User: The target is a bacterial SDR family oxidoreductase: MERRHPFKELDALTPEIWDRILETNLRGPFLLARGFASELRRHKAGRIVNIASIAGVAPGGSSIAYAVSKAALIHLTHCLAVTLSPEVTVNCVAPGLVEGTRMAERVPEAMRQMARAQSVLGQTGSVDDIAQLVVAYCRMDSVTGQTIVVDGGNPMAMH

The starting minibinder is: MSRKLKFFVSNAKNAEELVELGVITPEQAESLKSNGGGEILRVIVMRKDVSSDEIDDAVKEAIEESDDPFI

Co-folded model of the target and the binder:
């Protein structure tokens, strides 16, 4: 819950806070892709799987900067998929709230219940399902540039 | 960069490892550590020959360590 800057409090999202969020959520993944590119191409069939958020496909998340950084990461996934082809596939998982983690237990129960209620499956994103998708992306040969949402089916984040 | 590296699951705690591997500079690592003191998983898998169980375990561990409940 650290660094929450609600959408309605625009002035609280200072340029310094904005820069820190983009550094972590966007620049970091870019630096990793750039730094590993030659190794990914050199060895057998490289794979990048980025972890974005449903905040990248619909307004949400801890702040505007967070949401924008995750949307940019989804599009960076598109760009890297083209740039690193054909040797490397680049894909993305976009989770919603993921219950069963240390930080999710700090989220107020009302917010967790709301996430479940917004989902057509009546549940939130699953750690197991996220891991299975990453493994699947790493094993498939004809999937690149794709993003899969894992949030139990929130209609706002269907894309 | 080392020929032995099979895969890498990035999280906030392994920025120094990225410097040792020559992927980022020490200055870039300091920036990532100060901002990523709870931020998430930017998953990179270098090689297909890593086992599915290794990937699965590493992803689950990184999610558990994340300070971002909305990953």
């Amino acid at each position: 819950m650290e660094r929450r800057h609600p959408f309605k409090e625009l002035d609280a999202l200072t340029p310094e806070i904005w820069d820190r969020i983009l550094e972590t959520n966007l620049r970091g993944p870019f630096l990793l892709a750039r730094g590993f590119a030659s190794e990914l191409r050199r060895h057998k069939a490289g794979r990048i799987v980025n972890i974005a958020s449903i905040a990248g496909v619909a307004p949400g998340g801890s702040s505007i900067a967070y949401a924008v950084s995750k949307a940019a990461l989804i599009h960076l996934t598109h760009c890297l998929a083209v740039t690193l082809s054909p040797e490397v596939t680049v894909n993305c998982v976009a989770p919603g709230l993921v219950e069963g983690t240390r930080m999710a237990e700090r989220v107020p129960e009302a917010m967790r219940q709301m996430a479940r209620a917004q989902s057509v499956l009546g549940q939130t994103g699953s750690v197991d399902d996220i891991a299975q998708l990453v493994v699947a992306y790493c094993r498939m040969d004809s999937v690149t540039g794709q993003t899969i949402v894992v949030d139990g089916g929130n209609p706002m984040a269907m894309h | 960069m080392s020929r032995k590296l099979k895969f890498f699951v990035s999280n906030a705690k392994n920025a120094e490892e990225l410097v040792e591997l020559g992927v980022i500079t020490p200055e870039q690592a300091e920036s990532l550590k100060s901002n990523g003191g709870g931020e998430i998983l930017r998953v990179i898998v270098m090689r297909k020959d890593v086992s599915s169980d290794e990937i699965d375990d590493a992803v689950k561990e990184a999610i558990e360590e994340s300070d971002d409940p909305f990953i």

Model: Every structure and every effect on binding described here is a computational prediction, not a measurement.

User: The first round makes I24V and I63P in the binder. Ile24 grazes target Leu31, and Ile63, in helix 3, rests against target Val127 and Ile130. What happens?

Model: The variant is a far poorer predicted binder and is discarded. It has no reliable pose, so its contacts are unknown. Proline may disrupt the helix, though I24V could also contribute.

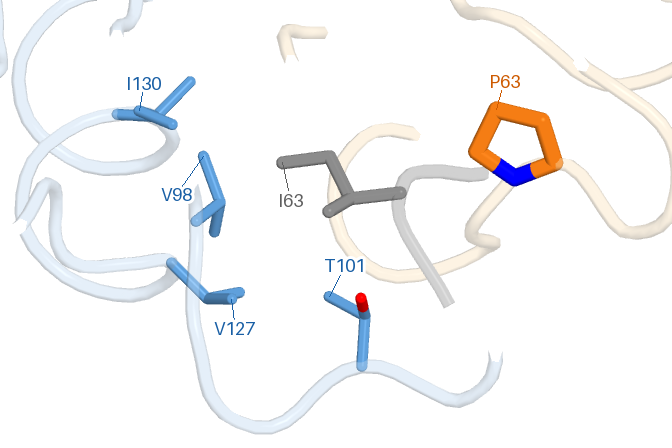
I63P overlaid on the earlier pose near target Val127 and Ile130, with the old side chain gray, the new one orange and target residues blue. Only one of the repeated predictions is pictured each time, with dashes for its possible hydrogen bonds; a bond that most other predictions lack is treated as absent in the text.

User: What about R3Q and L41M? Binder Arg3 brushes target Glu39 and His43, while Leu41, in strand 2, lies against target Ile51.

Model: The pair is predicted to be neutral, so the start remains the working design. Gln3 has no lasting contact. Met41 touches target Pro29 and pairs its backbone with Ile51, suggesting that another hydrophobic side chain fits here.

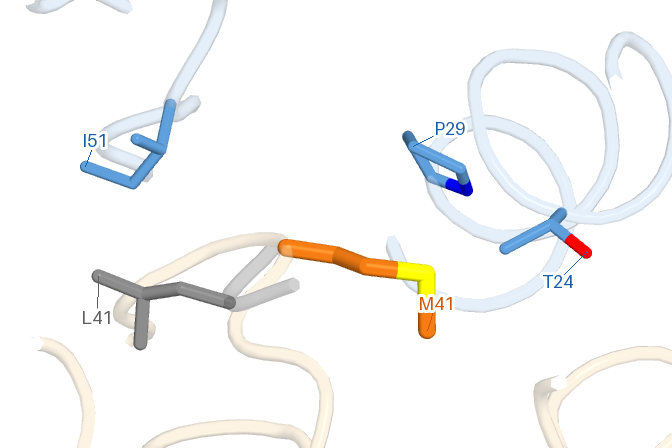
L41M with target Thr24, Pro29 and Ile51.

User: Next come N35R and S66M. Binder Asn35 sits against target Arg20 and Thr24, and Ser66 skims target Arg102 and Met103.

Model: This scores about level with the working design and is not kept. Arg35 only grazes Arg20, and Met66 only Met103, so neither longer side chain seems to find a useful partner.

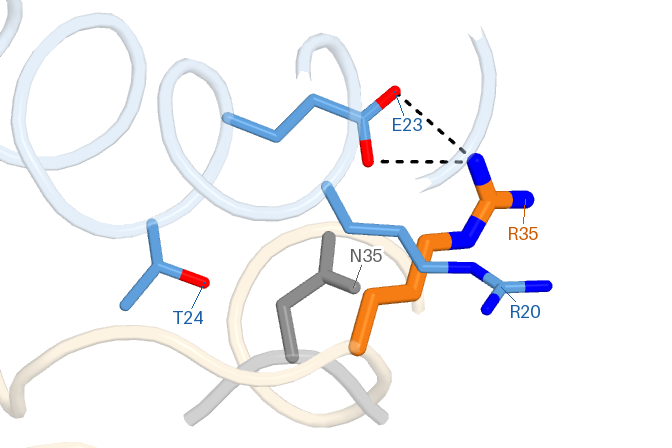
N35R with target Arg20, Glu23 and Thr24.

User: And N35A with M46P? Besides replacing Asn35, this changes binder Met46, a loop residue lightly touching target Leu40 and Ala45 through Arg47.

Model: Predicted binding is essentially unchanged, and the working design stays. Ala35 contacts target Glu23 and Thr24, with a backbone hydrogen bond to the latter, while Pro46 remains peripheral. Neither original side chain appears essential at this stage.

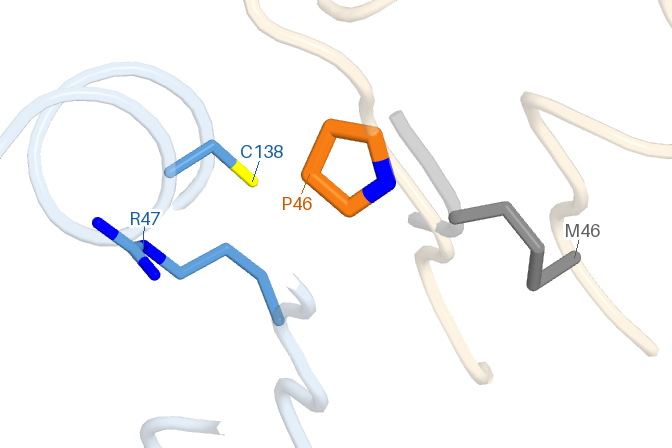
M46P near target Arg47 and Cys138, with the old binder overlaid on the new pose.

User: How do G36E and S52A fare? Binder Gly36 has no stable contact, and Ser52, in helix 3, hydrogen-bonds to target Arg139.

Model: The result is a better predicted binder and becomes the working design. Glu36 brushes target Met1, and Ala52 trades the hydrogen bond for packing against target Val135. Alanine may suit both the helix and that nonpolar neighbor, but either substitution could be responsible.

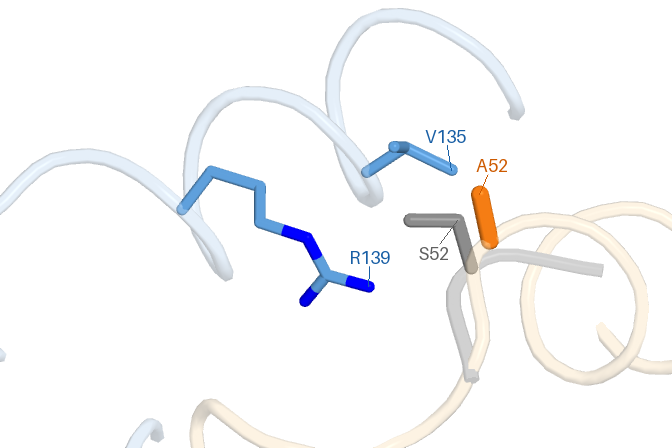
S52A with target Val135 and Arg139.

User: Then E36A and D67I? Binder Glu36 has that light contact, and Asp67 forms a salt bridge with target Arg102.

Model: This scores far below the working design and is dropped. Ala36 loses touch with the target, and Ile67 merely grazes target Met1 and Met103. Losing the charge pair is a plausible cost, though both acids go at once.

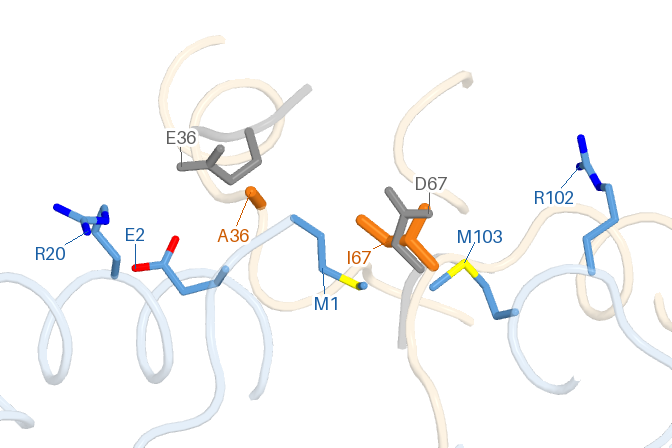
D67I and E36A with target Met1, Arg20, Arg102 and Met103.

User: Consider S10I and D68Y. Binder Ser10 skims target Leu32. Asp68 hydrogen-bonds to target Tyr66 and makes a salt bridge with target Lys70.

Model: Together they are predicted to be deleterious and are not kept. Ile10 gains packing against target Leu32 and Phe36, but Tyr68 only brushes target Met103. The added hydrophobic contact probably cannot repay the lost polar bonds.

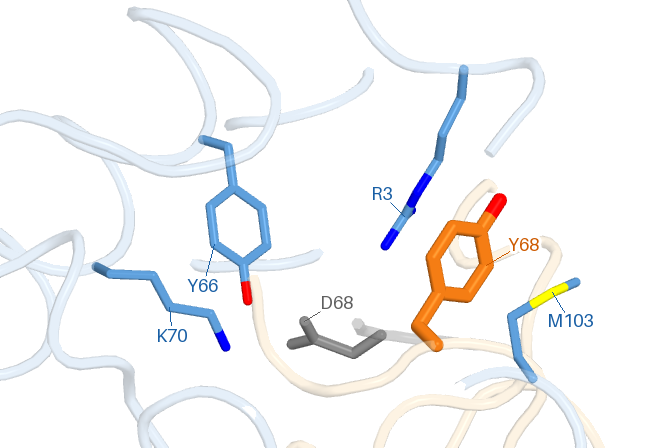
D68Y with target Tyr66, Lys70 and Met103.

User: What of V59Y and I71S? Binder Val59 lies against target Ala131 and Val134. Ile71 contacts target Leu97 and Val107, and bonds backbone to backbone with target Ser62.

Model: A much poorer predicted binder results, so the working design stands. Tyr59 shifts to target Val127, Ile130 and Ala131, while Ser71 makes only glancing contacts. The ring may crowd the helix contact, and serine probably offers too little nonpolar surface.

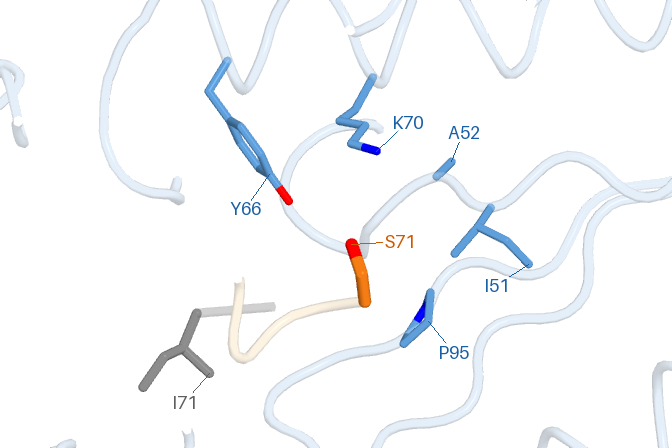
I71S near target Ile51, Tyr66 and Pro95, with the old binder overlaid on the new pose.

User: The next round has L18A and E64P. Binder Leu18 rests on target Leu32 and Phe36, and Glu64, in helix 3, shares a backbone hydrogen bond with target Arg102.

Model: This scores above the working design and replaces it. Ala18 loses its target contacts, while Pro64 keeps the backbone bond and adds packing against target Val127. Proline may steady the local backbone, although its effect is not separated from that of L18A.

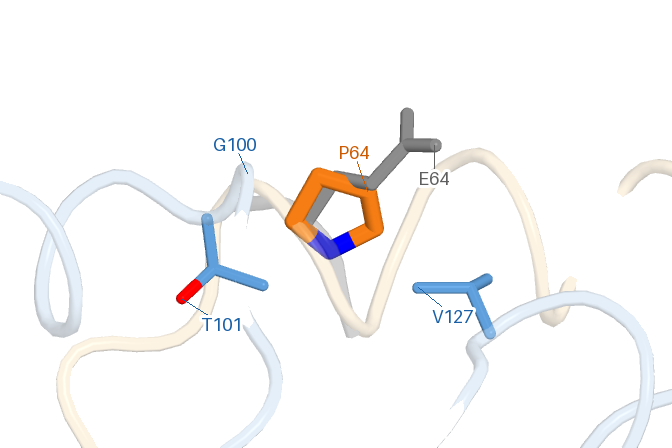
E64P with target Gly100, Thr101 and Val127.

User: Suppose E36G joins P64K. Binder Glu36 now touches target Met1 and hydrogen-bonds to its backbone, and Pro64 has the contacts just described.

Model: The variant is a poorer predicted binder and is set aside. Gly36 loses Met1, whereas Lys64 retains both Arg102 and Val127. The cost may lie in that lost contact or in a more flexible backbone.

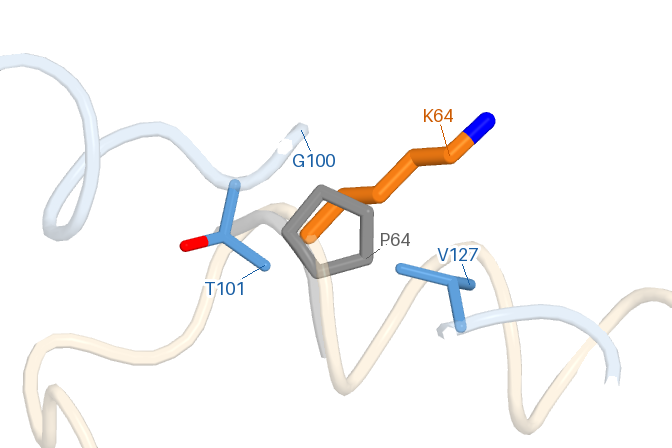
P64K with target Gly100, Thr101 and Val127.

User: And E36G with M46A? Glu36 again starts on target Met1. Binder Met46 now contacts target Arg47, Val134 and Cys138, and pairs its backbone with that arginine.

Model: The prediction is strongly deleterious, and neither is kept. Gly36 again loses contact, and Ala46 just skims target Leu40, Ala45 and Gly46. The steeper fall hints that Met46's packing matters in this design, although the earlier, looser Met46 could be replaced.

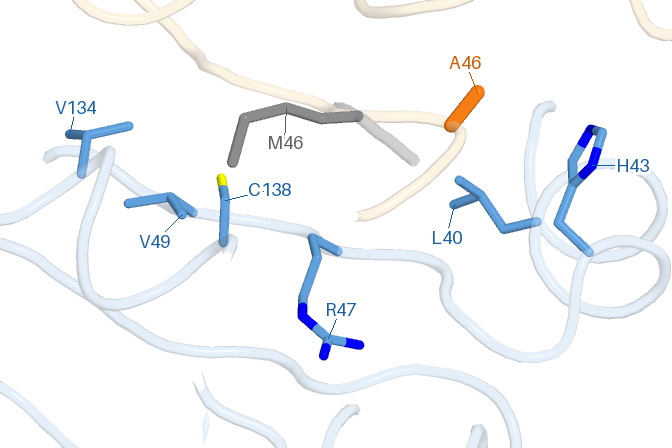
M46A with target Leu40, Arg47, Val134 and Cys138.

User: What do I44T and K48Y do? Binder Ile44 pairs its backbone with target Val49 and touches target Val134. Lys48 contacts target Ala45, Arg47 and Arg139, and forms a salt bridge with target Asp141.

Model: They score far below the working design and are discarded. Thr44 loses the pairing and packing, and Tyr48 only grazes Ala45. A loosened strand and a missing charge pair could both contribute.

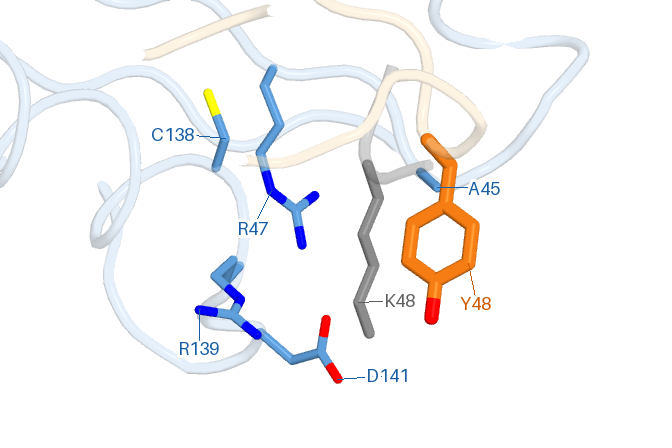
K48Y with target Ala45, Arg47, Arg139 and Asp141.

User: How about R47F and V50P? Binder Arg47 hydrogen-bonds to target His43, and the Val50 backbone bonds to target Arg139.

Model: This is a much poorer predicted binder, leaving the working design in place. Phe47 lies against target Glu39, Leu40 and His43 without the hydrogen bond, and Pro50 loses contact. Lost polar bonds or a distorted loop may explain it.

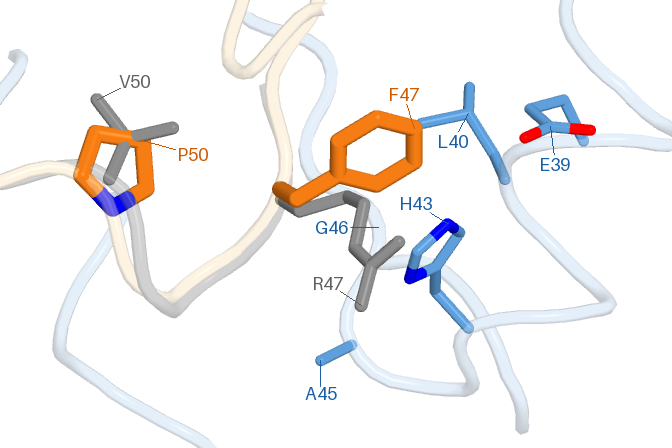
R47F and V50P with target Glu39, Leu40 and His43.

User: Next are V23F and I63L. Binder Val23 touches target Gly35 and Phe36, and Ile63 still rests on target Val127 and Ile130.

Model: The pair is predicted to be deleterious and is not adopted. Leu63 keeps both partners, while Phe23 keeps only Phe36, and binder Ser31 loses its hydrogen bonds. The bulky ring may displace that region, though leucine's different shape could also matter.

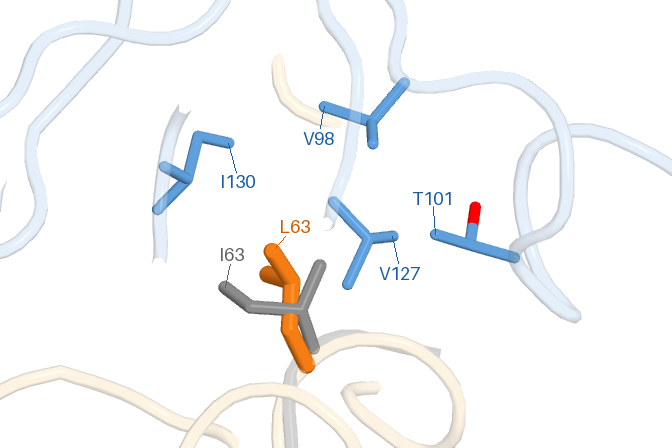
I63L with target Val98, Thr101, Val127 and Ile130.

User: And S31A with P64K? Binder Ser31 hydrogen-bonds to target Glu23 and Arg27, while Pro64 contacts target Arg102 and Val127.

Model: This scores below the working design and is dropped. Ala31 touches Glu23 but has no hydroxyl for those bonds, a likely cost. Lys64 again preserves its contacts, so they do not explain why both variants carrying it fall.

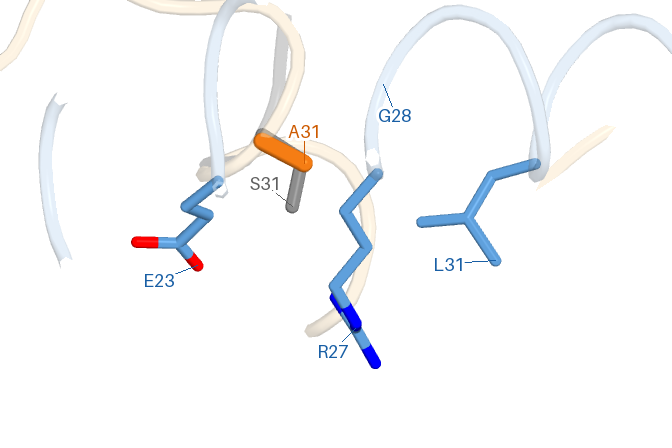
S31A with target Glu23, Arg27, Gly28 and Leu31.

User: What about L41I and R42Q? Binder Leu41 rests on target Ile51. Arg42 contacts target Asn25, Pro29 and Ile51, and lies near target Lys70, another positive charge.

Model: The substitutions are predicted to be beneficial, and both enter the working design. Ile41 packs against Ile51 and pairs with its backbone. Gln42 touches target Pro29 and Ile48, hydrogen-bonding to the Pro29 backbone and target Asn50. Glutamine plausibly relieves charge repulsion, while β-branched isoleucine suits a strand, but their shares are unknown.

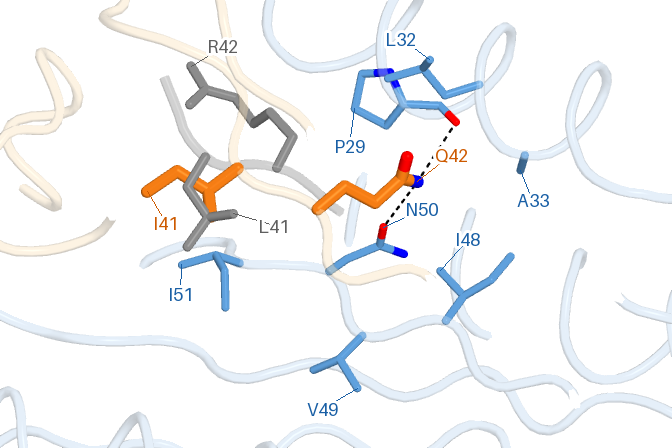
R42Q and L41I near target Pro29, Ile48, Asn50 and Ile51, with the old binder overlaid on the new pose.

User: Then M1Y and D56P? Binder Met1 lies against target Phe36 and Glu39, and Asp56, in helix 3, brushes target Ala131, Gln132 and Val135.

Model: A far poorer predicted binder emerges and is not kept. Tyr1 retains only Glu39, and Pro56 packs against Val135. Proline may disturb the helix, and losing Phe36 could add to the cost.

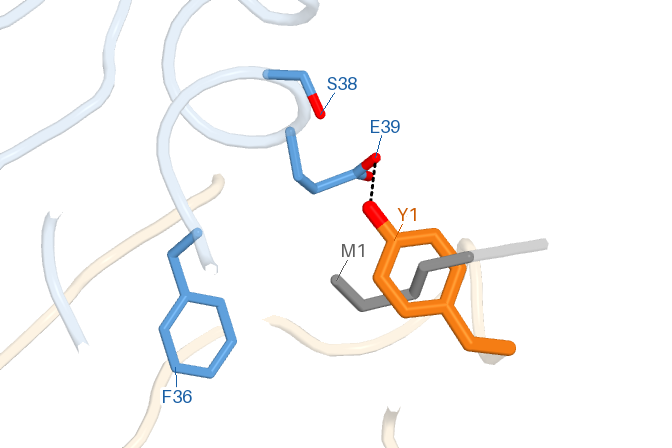
M1Y with target Phe36, Ser38 and Glu39.

User: Which design is best overall?

Model: The one carrying L18A, G36E, L41I, R42Q, S52A and E64P. It is a far better predicted binder than the start, with a confidently modelled interface: MSRKLKFFVSNAKNAEEAVELGVITPEQAESLKSNEGGEIIQVIVMRKDVSADEIDDAVKEAIPESDDPFI

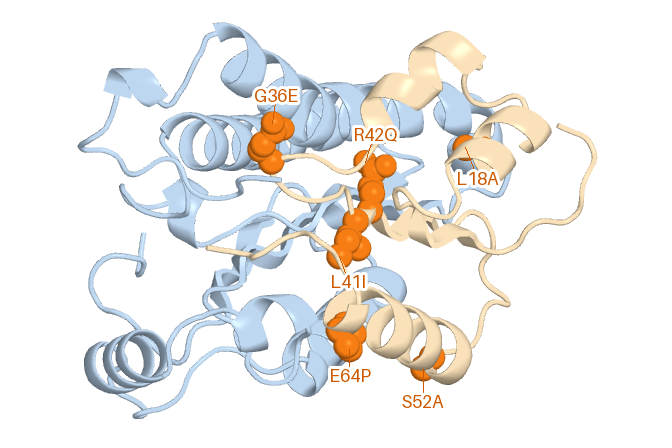
The final complex, with the target pale blue, the binder pale orange and side chains that differ from the start as orange spheres.

User: What does this target want from a binder?

Model: The predictions favor a strand, binder residues 41 to 45, paired with target Ile51, Val49 and Arg47, with hydrophobic side chains at 41 and 44 and a neutral hydrogen-bonding one at 42. They also favor compact hydrophobic residues at binder 55, 59 and 63 along the target helix from Val127 to Cys138. Binder Met1, Val23 and Met46 cover target Phe36, and Ile71 supplies nonpolar contact with target Leu97.

Around this packing, the favored polar pairs join binder Glu36 to target Arg20, Asp67 to target Arg102, Asp68 to target Tyr66 and Lys70, and Ser31 to target Glu23 and Arg27.

The predictions disfavor replacing those polar side chains with nonpolar ones, aromatic rings at binder 23, 47, 48 or 59, and proline at 50, 56 or 63, although proline at 64 is retained. Because the substitutions all come in pairs, each single-position preference remains an inference.